The most distinctive residue of this site is an aspartate, the middle one of three in a row, in an acidic loop beside a largely nonpolar helix face. It belongs to the target, a carrier domain-containing protein from Pseudomonadota.

Target sequence: MNENTVGTHTIDEIILIISEVLQLSDRVRQRMTAETQLLGAVPEFDSMAVVSVITALEEHYGFVIDDDEVEASTFETVGSLVDFVNGKLL

Starting nanobody sequence: QVQLVESGGGLVQAGGSLRLSCAVSGRTSGIYRKGWFRQAPGKEREFVATINNATGFPLYADSVKGRFTISRDTAKNMVFLQMNSLKIEDTALYYCAVSTDSRFRYIFLPEAYAYWGQGTQVTVSS

Predicted structure:
Amino acid sequence: MNENTVGTHTIDEIILIISEVLQLSDRVRQRMTAETQLLGAVPEFDSMAVVSVITALEEHYGFVIDDDEVEASTFETVGSLVDFVNGKLL
Amino acid sequence: QVQLVESGGGLVQAGGSLRLSCAVSGRTSGIYRKGWFRQAPGKEREFVATINNATGFPLYADSVKGRFTISRDTAKNMVFLQMNSLKIEDTALYYCAVSTDSRFRYIFLPEAYAYWGQGTQVTVSS
């Protein structure tokens, strides 16, 4: 289990997962930061993308995400998604 | 058992609005989310909108995003669908459904919804 006290490895992993699921270009991927807005901002990050990304995270990290753990703020930015994932990994 | 009763459907001109209501009764423990699906003749049942019962987090099919709003009244065990800017393509039988599956990944799948209403017809005319 990677305890991500630095934060950098988890954000890079999540950016790669998002980019792979949504088939984003390398240029778009390289611009992504913790502040990058997702749901409602990135054209490819629609409601179906929410479920696809969650499924990919479950498969990559080996955890299960319950419906009541997910809030509107979870998908606001890359950083909010990273925080959510870090919470699951503890 | 859980019983769902939809109301509010009808005939409306394109560009118009309707508000659907669904009353949920019976043994409601274990319900994680409420949703709306629709089925046009000759087509498969299609996801429209879903709302987490506890958090109120709504998600929408792309075809209705920005036009439809799902909401719920937790105290009355009701879920609503406000439908604005209706199009001919929105014509369908609209079903209310509730899910007993706790896993987020299945929230768009009809198979995750254990109980269904009879449906209320929405017909959009030119």

Nanobody residues are numbered sequentially, not by an antibody scheme. Nothing here was measured in a laboratory: the structures are modelled, and each effect is judged from the computed interface.

The aspartate is the target's Asp67, initially contacted by all three CDRs. Each round applies one or more replacements to the reference, meaning the best design so far.

## Round 1: R33Q, L59I and S102G

With R33Q, L59I and S102G together, predicted binding goes down. In the reference, the binder's Arg33 in CDR1 forms a salt bridge with the target's Asp67, Leu59 in CDR2 rests on the target's Ser47 and Val50, and Ser102 in CDR3 hydrogen-bonds to the target's Asp66. The replacements remove a charge, move a branch point and delete a hydroxyl. The variant cannot be placed reliably, no single replacement can be blamed, and none is kept.

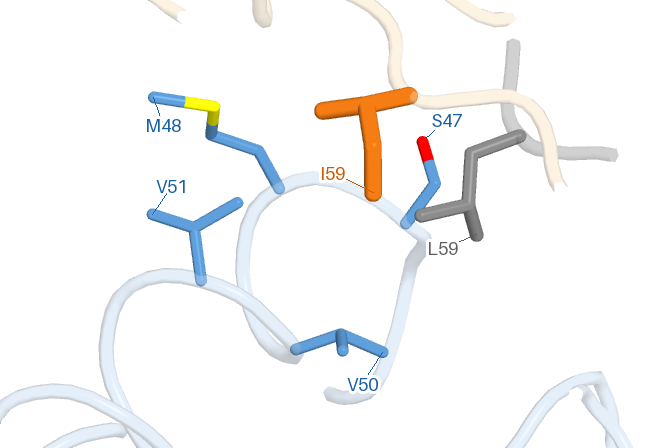
L59I beside the target's Ser47, Met48, Val50 and Val51, with the old side chain gray, the new one orange and target residues blue. Dashes in these pictures mark polar contacts in a single prediction; the description keeps to bonds found in a majority of the models.

## Round 2: R33H

Comparing R33H with the reference, the prediction strongly favors the reference. Histidine is shorter than arginine and mostly uncharged at neutral pH, so it is a poor substitute in a salt bridge with the target's Asp67. No dependable complex emerges, but losing that charge pair is the likely cause. The binder keeps Arg33.

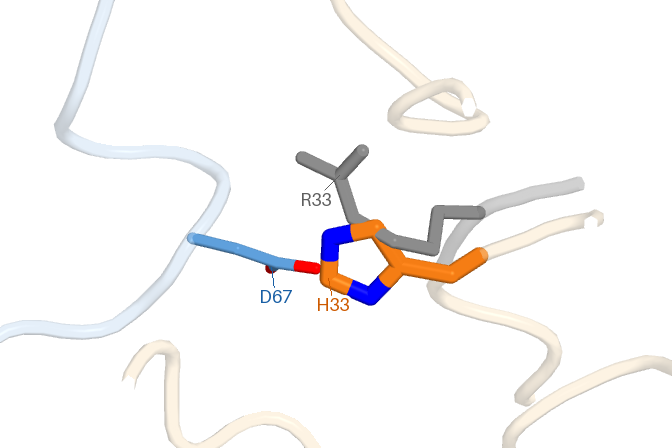
R33H beside the target's Asp67.

## Round 3: S102Y

With S102Y in place, predicted binding is much weaker. The binder's Ser102 hydrogen-bonds to the target's Asp66 and pairs backbone to backbone with Asp67. Tyrosine also carries a hydroxyl, but at the far end of a rigid ring, where it may be unable to serve the same partner. The binding mode is too uncertain to check this, and serine stays.

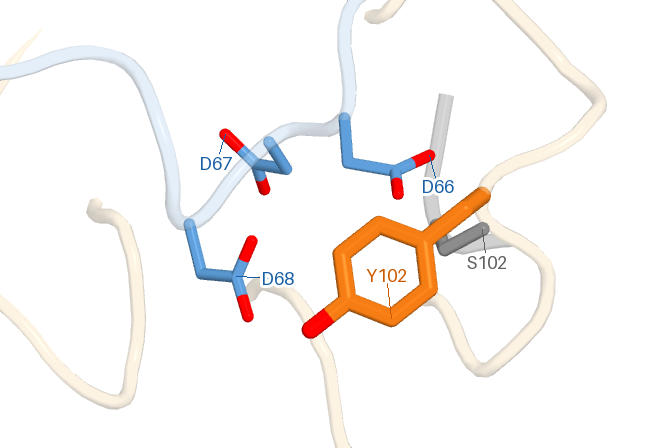
S102Y laid onto the earlier design's pose, near the target's Asp66, Asp67 and Asp68.

## Round 4: Y32W

Introduced into CDR1, Y32W is predicted to be neutral. The binder's Tyr32 only grazes the target's Asp67, whereas the larger tryptophan lies against both Asp67 and Asp68. Elsewhere, the binder's Asn52 gains packing on Asp67 and its Phe57 loses touch with the target's Phe75. These shifts may cancel, or a ring laid on carboxylates may simply add little. The reference is unchanged.

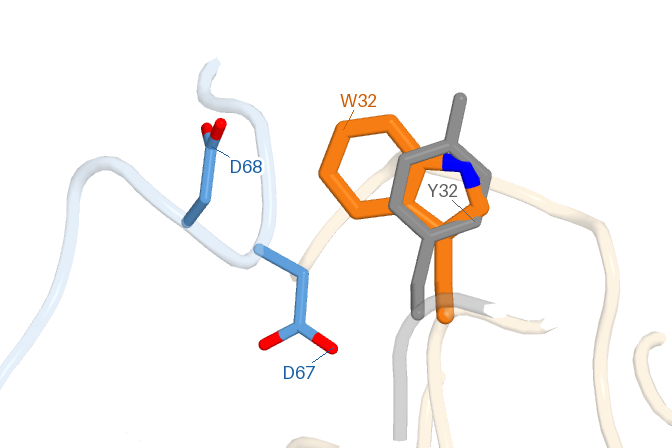
Y32W beside the target's Asp67 and Asp68.

## Round 5: F57P, F104P and R105H

For F57P, F104P and R105H combined, computed binding falls sharply. The binder's Phe57 in CDR2 covers the target's Leu39, Val70, Glu71, Ala72 and Phe75. Phe104 in CDR3 sits among the target's Val50, Val51, Ile54, Ile65, Asp67 and Val70, and forms a backbone hydrogen bond with Ile65. Arg105 forms salt bridges with the target's Glu58 and Glu59.

Proline lacks both the aromatic surface and the backbone NH, and histidine largely lacks the charge. Any of these losses could matter, and the model finds no convincing placement. All three replacements are dropped.

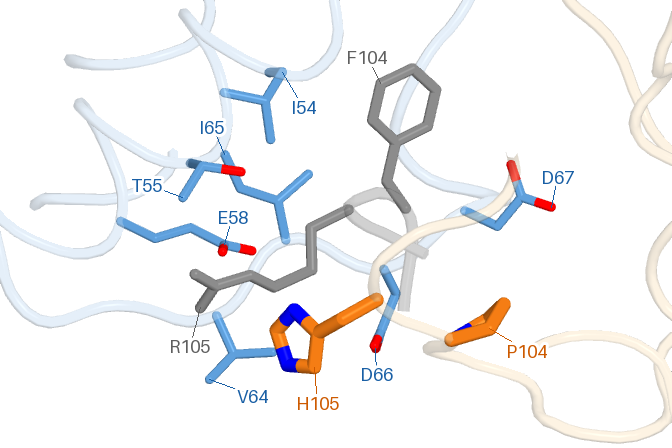
F104P and R105H laid onto the earlier design's pose, with target residues including Ile54, Glu58, Ile65 and Asp67.

## Round 6: R105M

Between R105M and the reference, the reference has a large predicted advantage. Methionine preserves much of arginine's length but has no charge to offer Glu58 and Glu59 on the target's helix. Although the variant's position is unresolved, the result suggests that the binder's Arg105 matters for its charged tip, and it is retained.

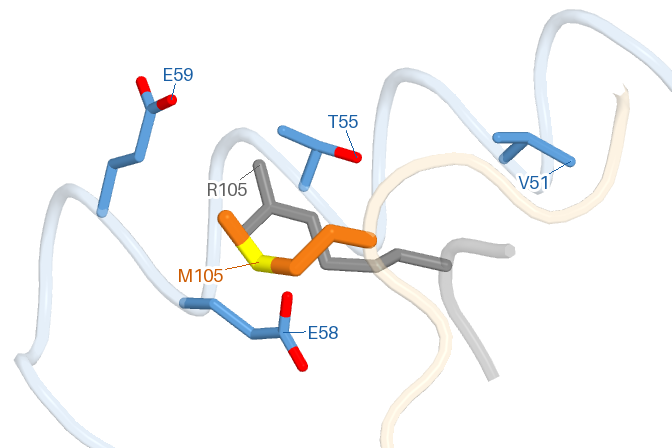
R105M near the target's Val51, Thr55, Glu58 and Glu59.

## Round 7: S102H

With S102H, binding is expected to be stronger than for the reference. Histidine makes the same contacts as serine: a hydrogen bond to the target's Asp66 and a backbone pairing with Asp67. The contacts therefore do not explain the gain, although an imidazole may meet the carboxylate at a better distance or angle than either serine or tyrosine. This variant becomes the reference.

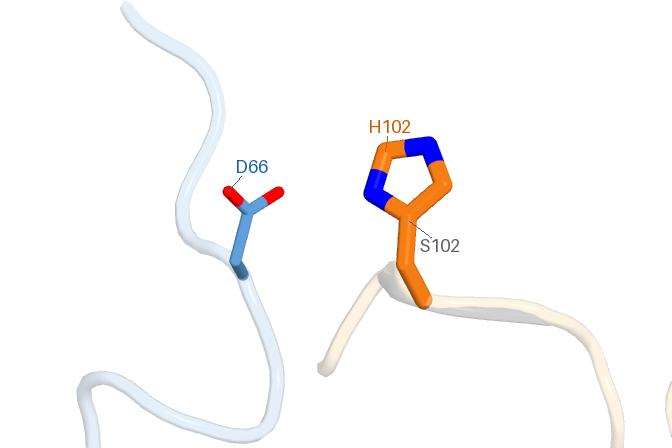
S102H beside the target's Asp66.

## Round 8: N52S

In CDR2, N52S brings a predicted improvement. The binder's Asn52 hydrogen-bonds to both the side chain and the backbone of the target's Asp67, and serine keeps only the side-chain bond. Meanwhile, the binder's Ala54 comes to rest on the target's Asp68. The smaller residue may let CDR2 settle closer to the acidic loop, outweighing the lost bond. Ser52 is carried forward with His102.

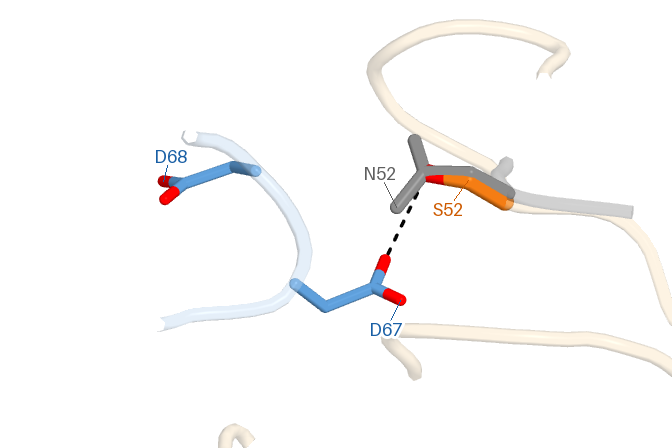
N52S beside the target's Asp67 and Asp68.

## Round 9: F104I

With F104I, modelled binding declines. Isoleucine still reaches the target's Ile54, Ile65 and Val70, but loses Val50, Val51, Asp67 and the backbone hydrogen bond to Ile65. New packing by the binder's Tyr32 and His102, on the target's Asp67 and Asp66 respectively, does not make up for this. Hydrophobicity alone seems insufficient in a pocket that the broad phenyl ring spans more fully. Phe104 stays.

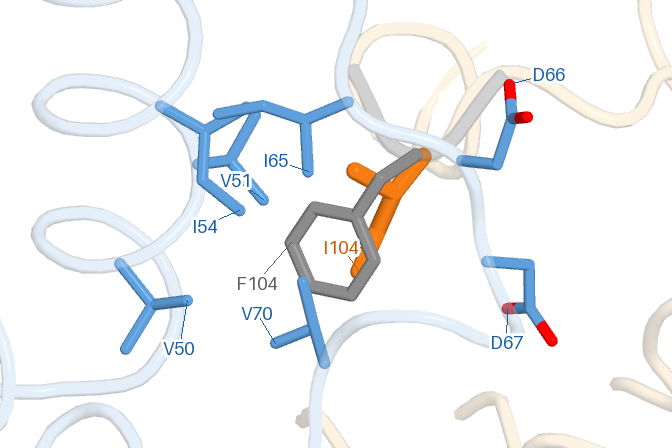
F104I among target residues including Val50, Val51, Ile54, Ile65 and Val70.

## Round 10: T55F, H102K and F108L

When T55F, H102K and F108L are set against the reference, the predicted advantage goes to the variant. In CDR2, the binder's Thr55 touches the target's Asp68 and Glu71 and hydrogen-bonds to the backbone of Val70. Phenylalanine gives up that bond and packs against all three.

In CDR3, Lys102 trades the hydrogen bond to the target's Asp66 for packing against it, keeps the backbone pairing with Asp67, and brings a positive charge near the acidic loop. Leu108 covers the target's Ser47, Met48 and Val51, as phenylalanine does. The binder's Ser52 also loses its hydrogen bond to Asp67. Added nonpolar contact and better charge complementarity are both plausible causes, but the credit cannot be divided. All three replacements enter the reference.

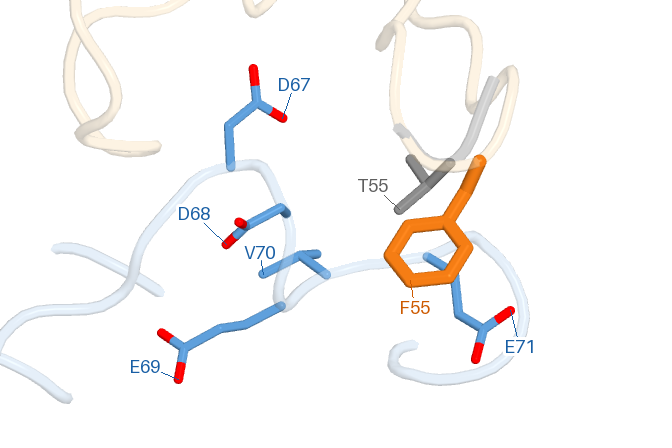
T55F beside the target's loop from Asp67 to Glu71.

## Round 11: F104R

With F104R in place, expected binding is far weaker. The binder's Phe104 now contacts the target's Val50, Ile54, Ile65, Asp67 and Val70. Despite the acidic residues nearby, this pocket is mostly hydrocarbon, and burying a charge in it would be costly. That remains an inference, since the variant has no trustworthy pose. It is discarded.

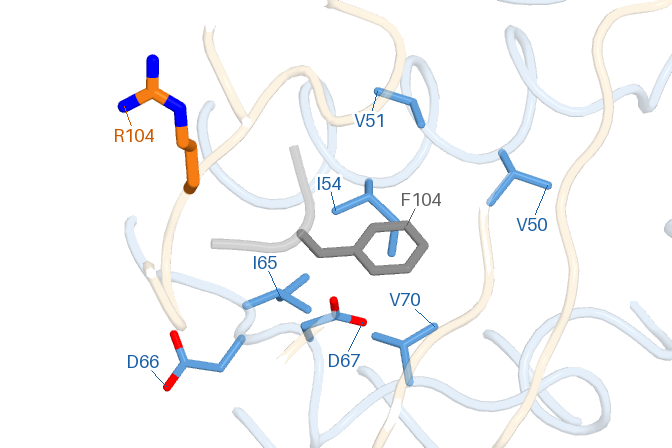
F104R laid onto the earlier design's pose, among target residues including Val50, Ile54, Ile65, Asp67 and Val70.

## Round 12: Y32F

Y32F is a neutral change for predicted binding. With or without its hydroxyl, the binder's ring only brushes the target's Asp67. Together with the tryptophan result, this suggests a peripheral position that does not discriminate among these aromatic residues. The reference keeps Tyr32.

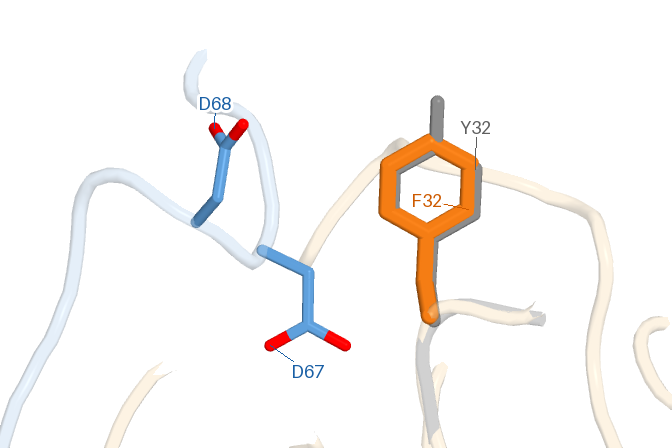
Y32F near the target's Asp67 and Asp68.

## Round 13: L59Y

On making L59Y, predicted binding drops. Tyrosine preserves leucine's contacts with the target's Ser47 and Val50, but the binder's neighboring Phe57 loses the target's Val70, Glu71 and Phe75. The larger side chain appears to dislodge its neighbor, so the cost shows up away from the replaced residue. Leu59 is retained.

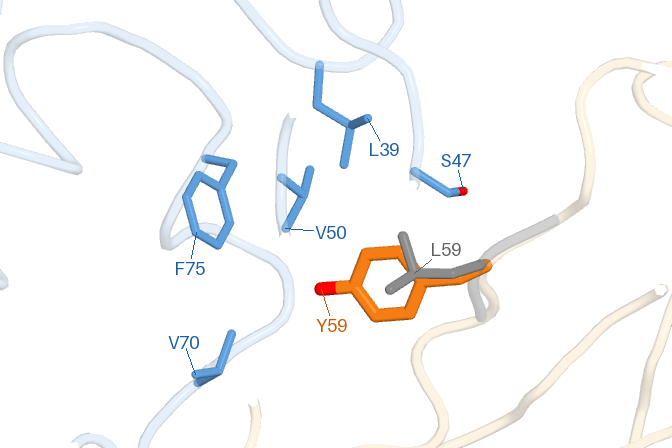
L59Y with the target's Leu39, Ser47, Val50, Val70 and Phe75.

## Round 14: F57R

F57R against the reference gives a wide predicted margin to the reference. Arginine keeps only the target's Leu39 and Ala72, losing Val70, Glu71 and Phe75, and forms no salt bridge with Glu71. The binder's Phe55 gains the target's Phe75 but leaves Asp68, and its Leu59 leaves the target's Val50. A flexible, charged chain seems to suit this mostly nonpolar patch poorly and to unsettle the rest of CDR2. Phe57 stays.

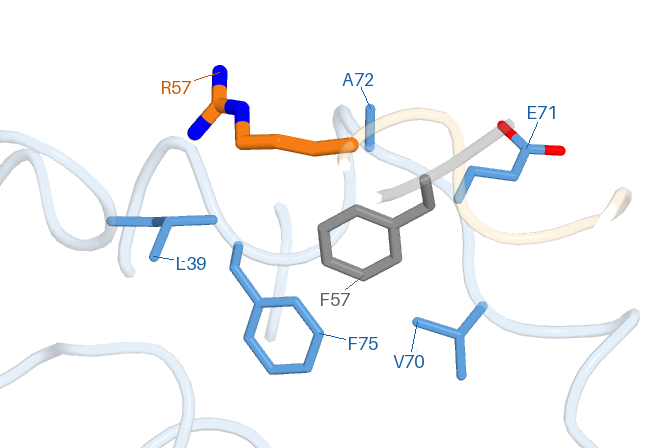
F57R with the target's Leu39, Val70, Glu71, Ala72 and Phe75.

## Round 15: F104T

With F104T, modelled binding is much weaker than for the reference. Threonine retains the target's Ile54 and Ile65, including the backbone pairing, and adds hydrogen bonds to the backbone of Ile65, Asp66 and Asp67. However, it no longer packs against Val50, Asp67 or Val70, and the binder's Phe57 also loses the target's Val70. Extra hydrogen bonds apparently cannot compensate for an underfilled pocket, and the replacement is not kept.

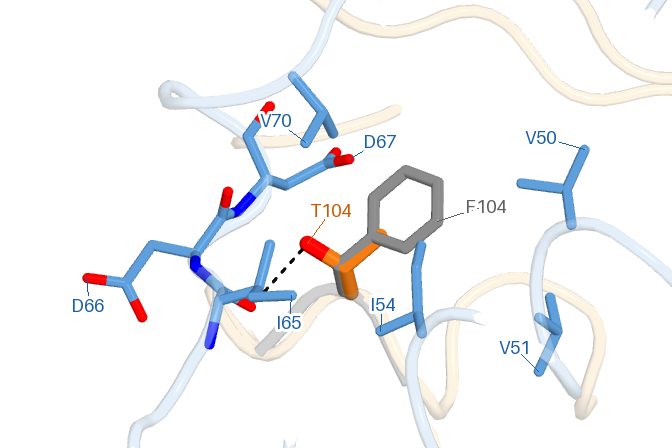
F104T among the target's Val50, Val51, Ile54, Ile65, Asp66, Asp67 and Val70.

## Round 16: F57V, F104Y and L108I

Introduced together, F57V, F104Y and L108I are a major setback for predicted binding. In the binder, valine shrinks the surface offered to the target's Leu39 and Phe75, tyrosine adds a hydroxyl at the pocket around the target's Ile54 and Ile65, and isoleucine changes the shape facing the target's Met48 and Val51. The complex cannot be modelled with confidence and the effects cannot be separated. The reference stands.

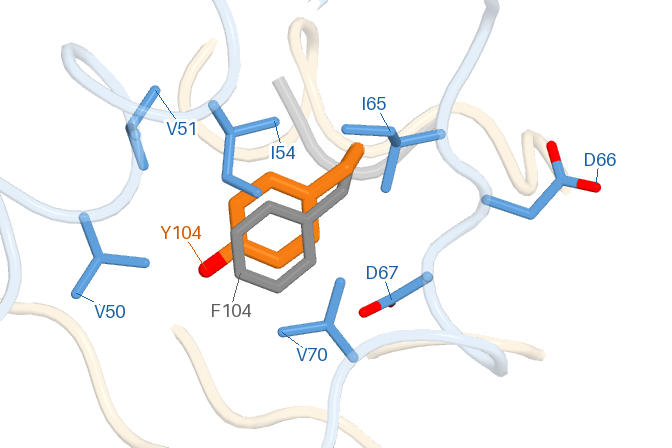
F104Y among target residues including Val50, Ile54, Ile65 and Val70.

## Round 17: Y32D, I107T and L108Q

For Y32D, I107T and L108Q, computed binding goes down steeply. Aspartate at binder position 32 puts a negative charge near the target's Asp67. In CDR3, Ile107 covers the target's Val51 and Leu108 covers Ser47, Met48 and Val51, and both become polar. Charge repulsion and lost hydrophobic contact could each contribute, but no reliable pose is available to inspect. None is carried forward.

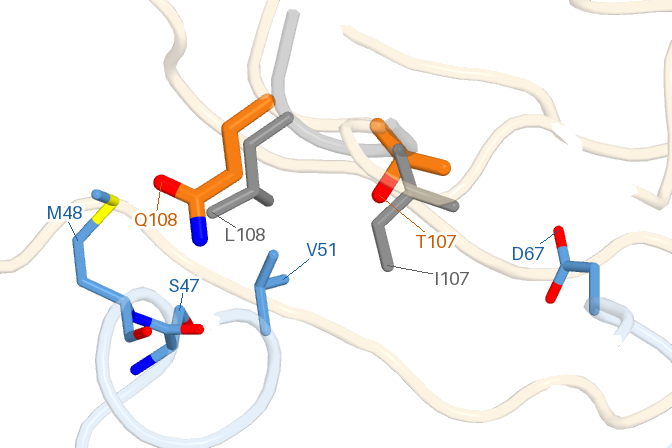
L108Q and I107T laid onto the earlier design's pose, with the target's Ser47, Met48, Val51 and Asp67.

## Round 18: F57H

In a comparison of F57H with the reference, the prediction favors the reference. Of the target residues under the phenyl ring, histidine keeps only Ala72, and the binder's Leu59 again loses the target's Val50. The smaller, more polar ring costs less than arginine does, yet aromatic character alone seems not to be enough for this patch. Phe57 is retained.

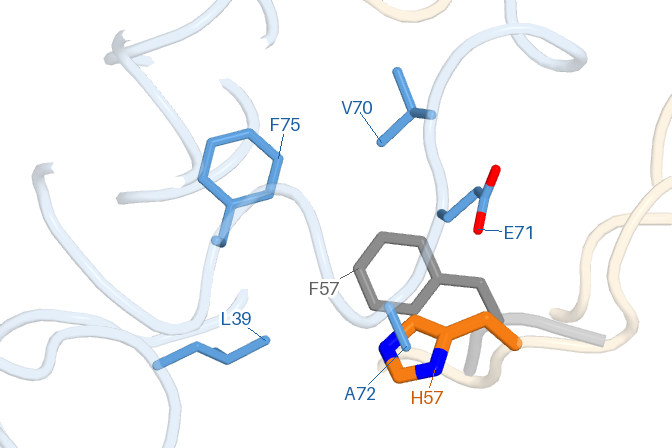
F57H with the target's Leu39, Val70, Glu71, Ala72 and Phe75.

## Round 19: S52H, F57L and K102R

With S52H, F57L and K102R in place, predicted binding is far weaker. The binder's His52 packs against the target's Asp67, which serine now hardly reaches, and Arg102 adds a salt bridge to Asp66 while keeping lysine's contacts. Leu57, however, retains only the target's Ala72. The binder's Ala54 and Phe55 also lose the target's Asp68 and Val70, respectively. Lost CDR2 packing may outweigh the new salt bridge, though no replacement is isolated here. All three are dropped.

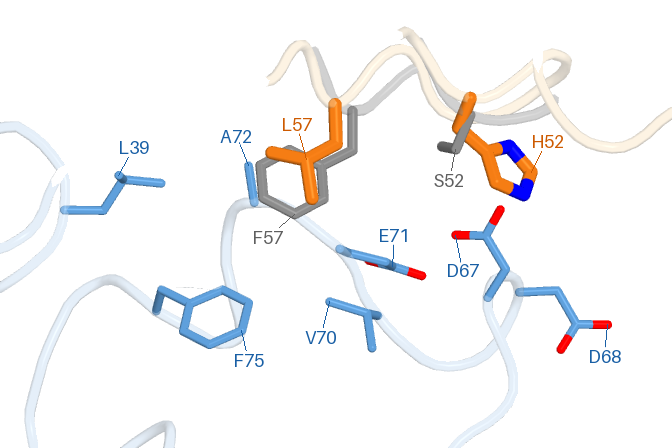
F57L and S52H with target residues including Leu39, Asp67, Val70, Ala72 and Phe75.

## What the target favors

The best design is the reference established in round 10, which differs from the start by N52S, T55F, S102K and F108L. It is predicted to bind far better than the starting nanobody, and its interface is modelled with confidence.

Final sequence: QVQLVESGGGLVQAGGSLRLSCAVSGRTSGIYRKGWFRQAPGKEREFVATISNAFGFPLYADSVKGRFTISRDTAKNMVFLQMNSLKIEDTALYYCAVSTDKRFRYILLPEAYAYWGQGTQVTVSS

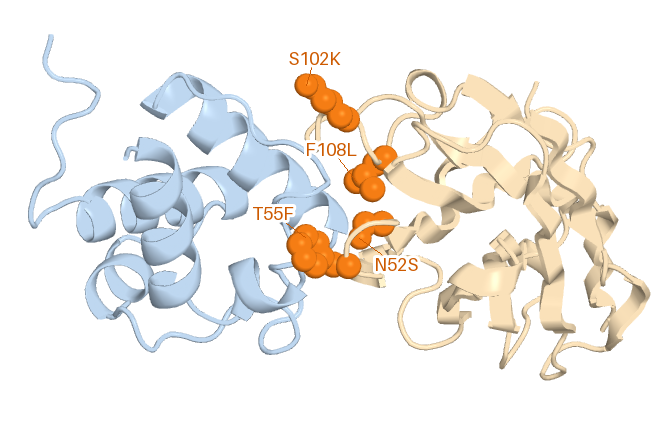
The whole final complex, with the target pale blue, the binder pale orange and the side chains that differ from the start as orange spheres.

The predictions favor a nonpolar center held by two binder phenylalanines. Phe104 fills the pocket formed by the target's Val50, Ile54, Ile65 and Val70, and Phe57 covers the patch around the target's Leu39, Ala72 and Phe75. Every variant that replaces either one fares worse. Around them, the best design places aliphatic side chains at binder positions 59, 107 and 108, against the target's helix from Ser47 to Val51.

At the acidic margins, the predictions favor arginine at binder position 33, for the target's Asp67, and at 105, for the target's Glu58 and Glu59. Along the acidic loop, they prefer serine to asparagine at binder position 52 and histidine to serine at 102. Lys102 and Phe55, like Leu108, are supported only as a group. Binder position 32 accepts tyrosine, phenylalanine or tryptophan about equally.

The modelled results argue against removing either arginine's charge, placing smaller, polar or charged residues at 57 or 104, and using tyrosine at 59 or 102. They also warn against accepting a new hydrogen bond or salt bridge at the expense of the central nonpolar packing.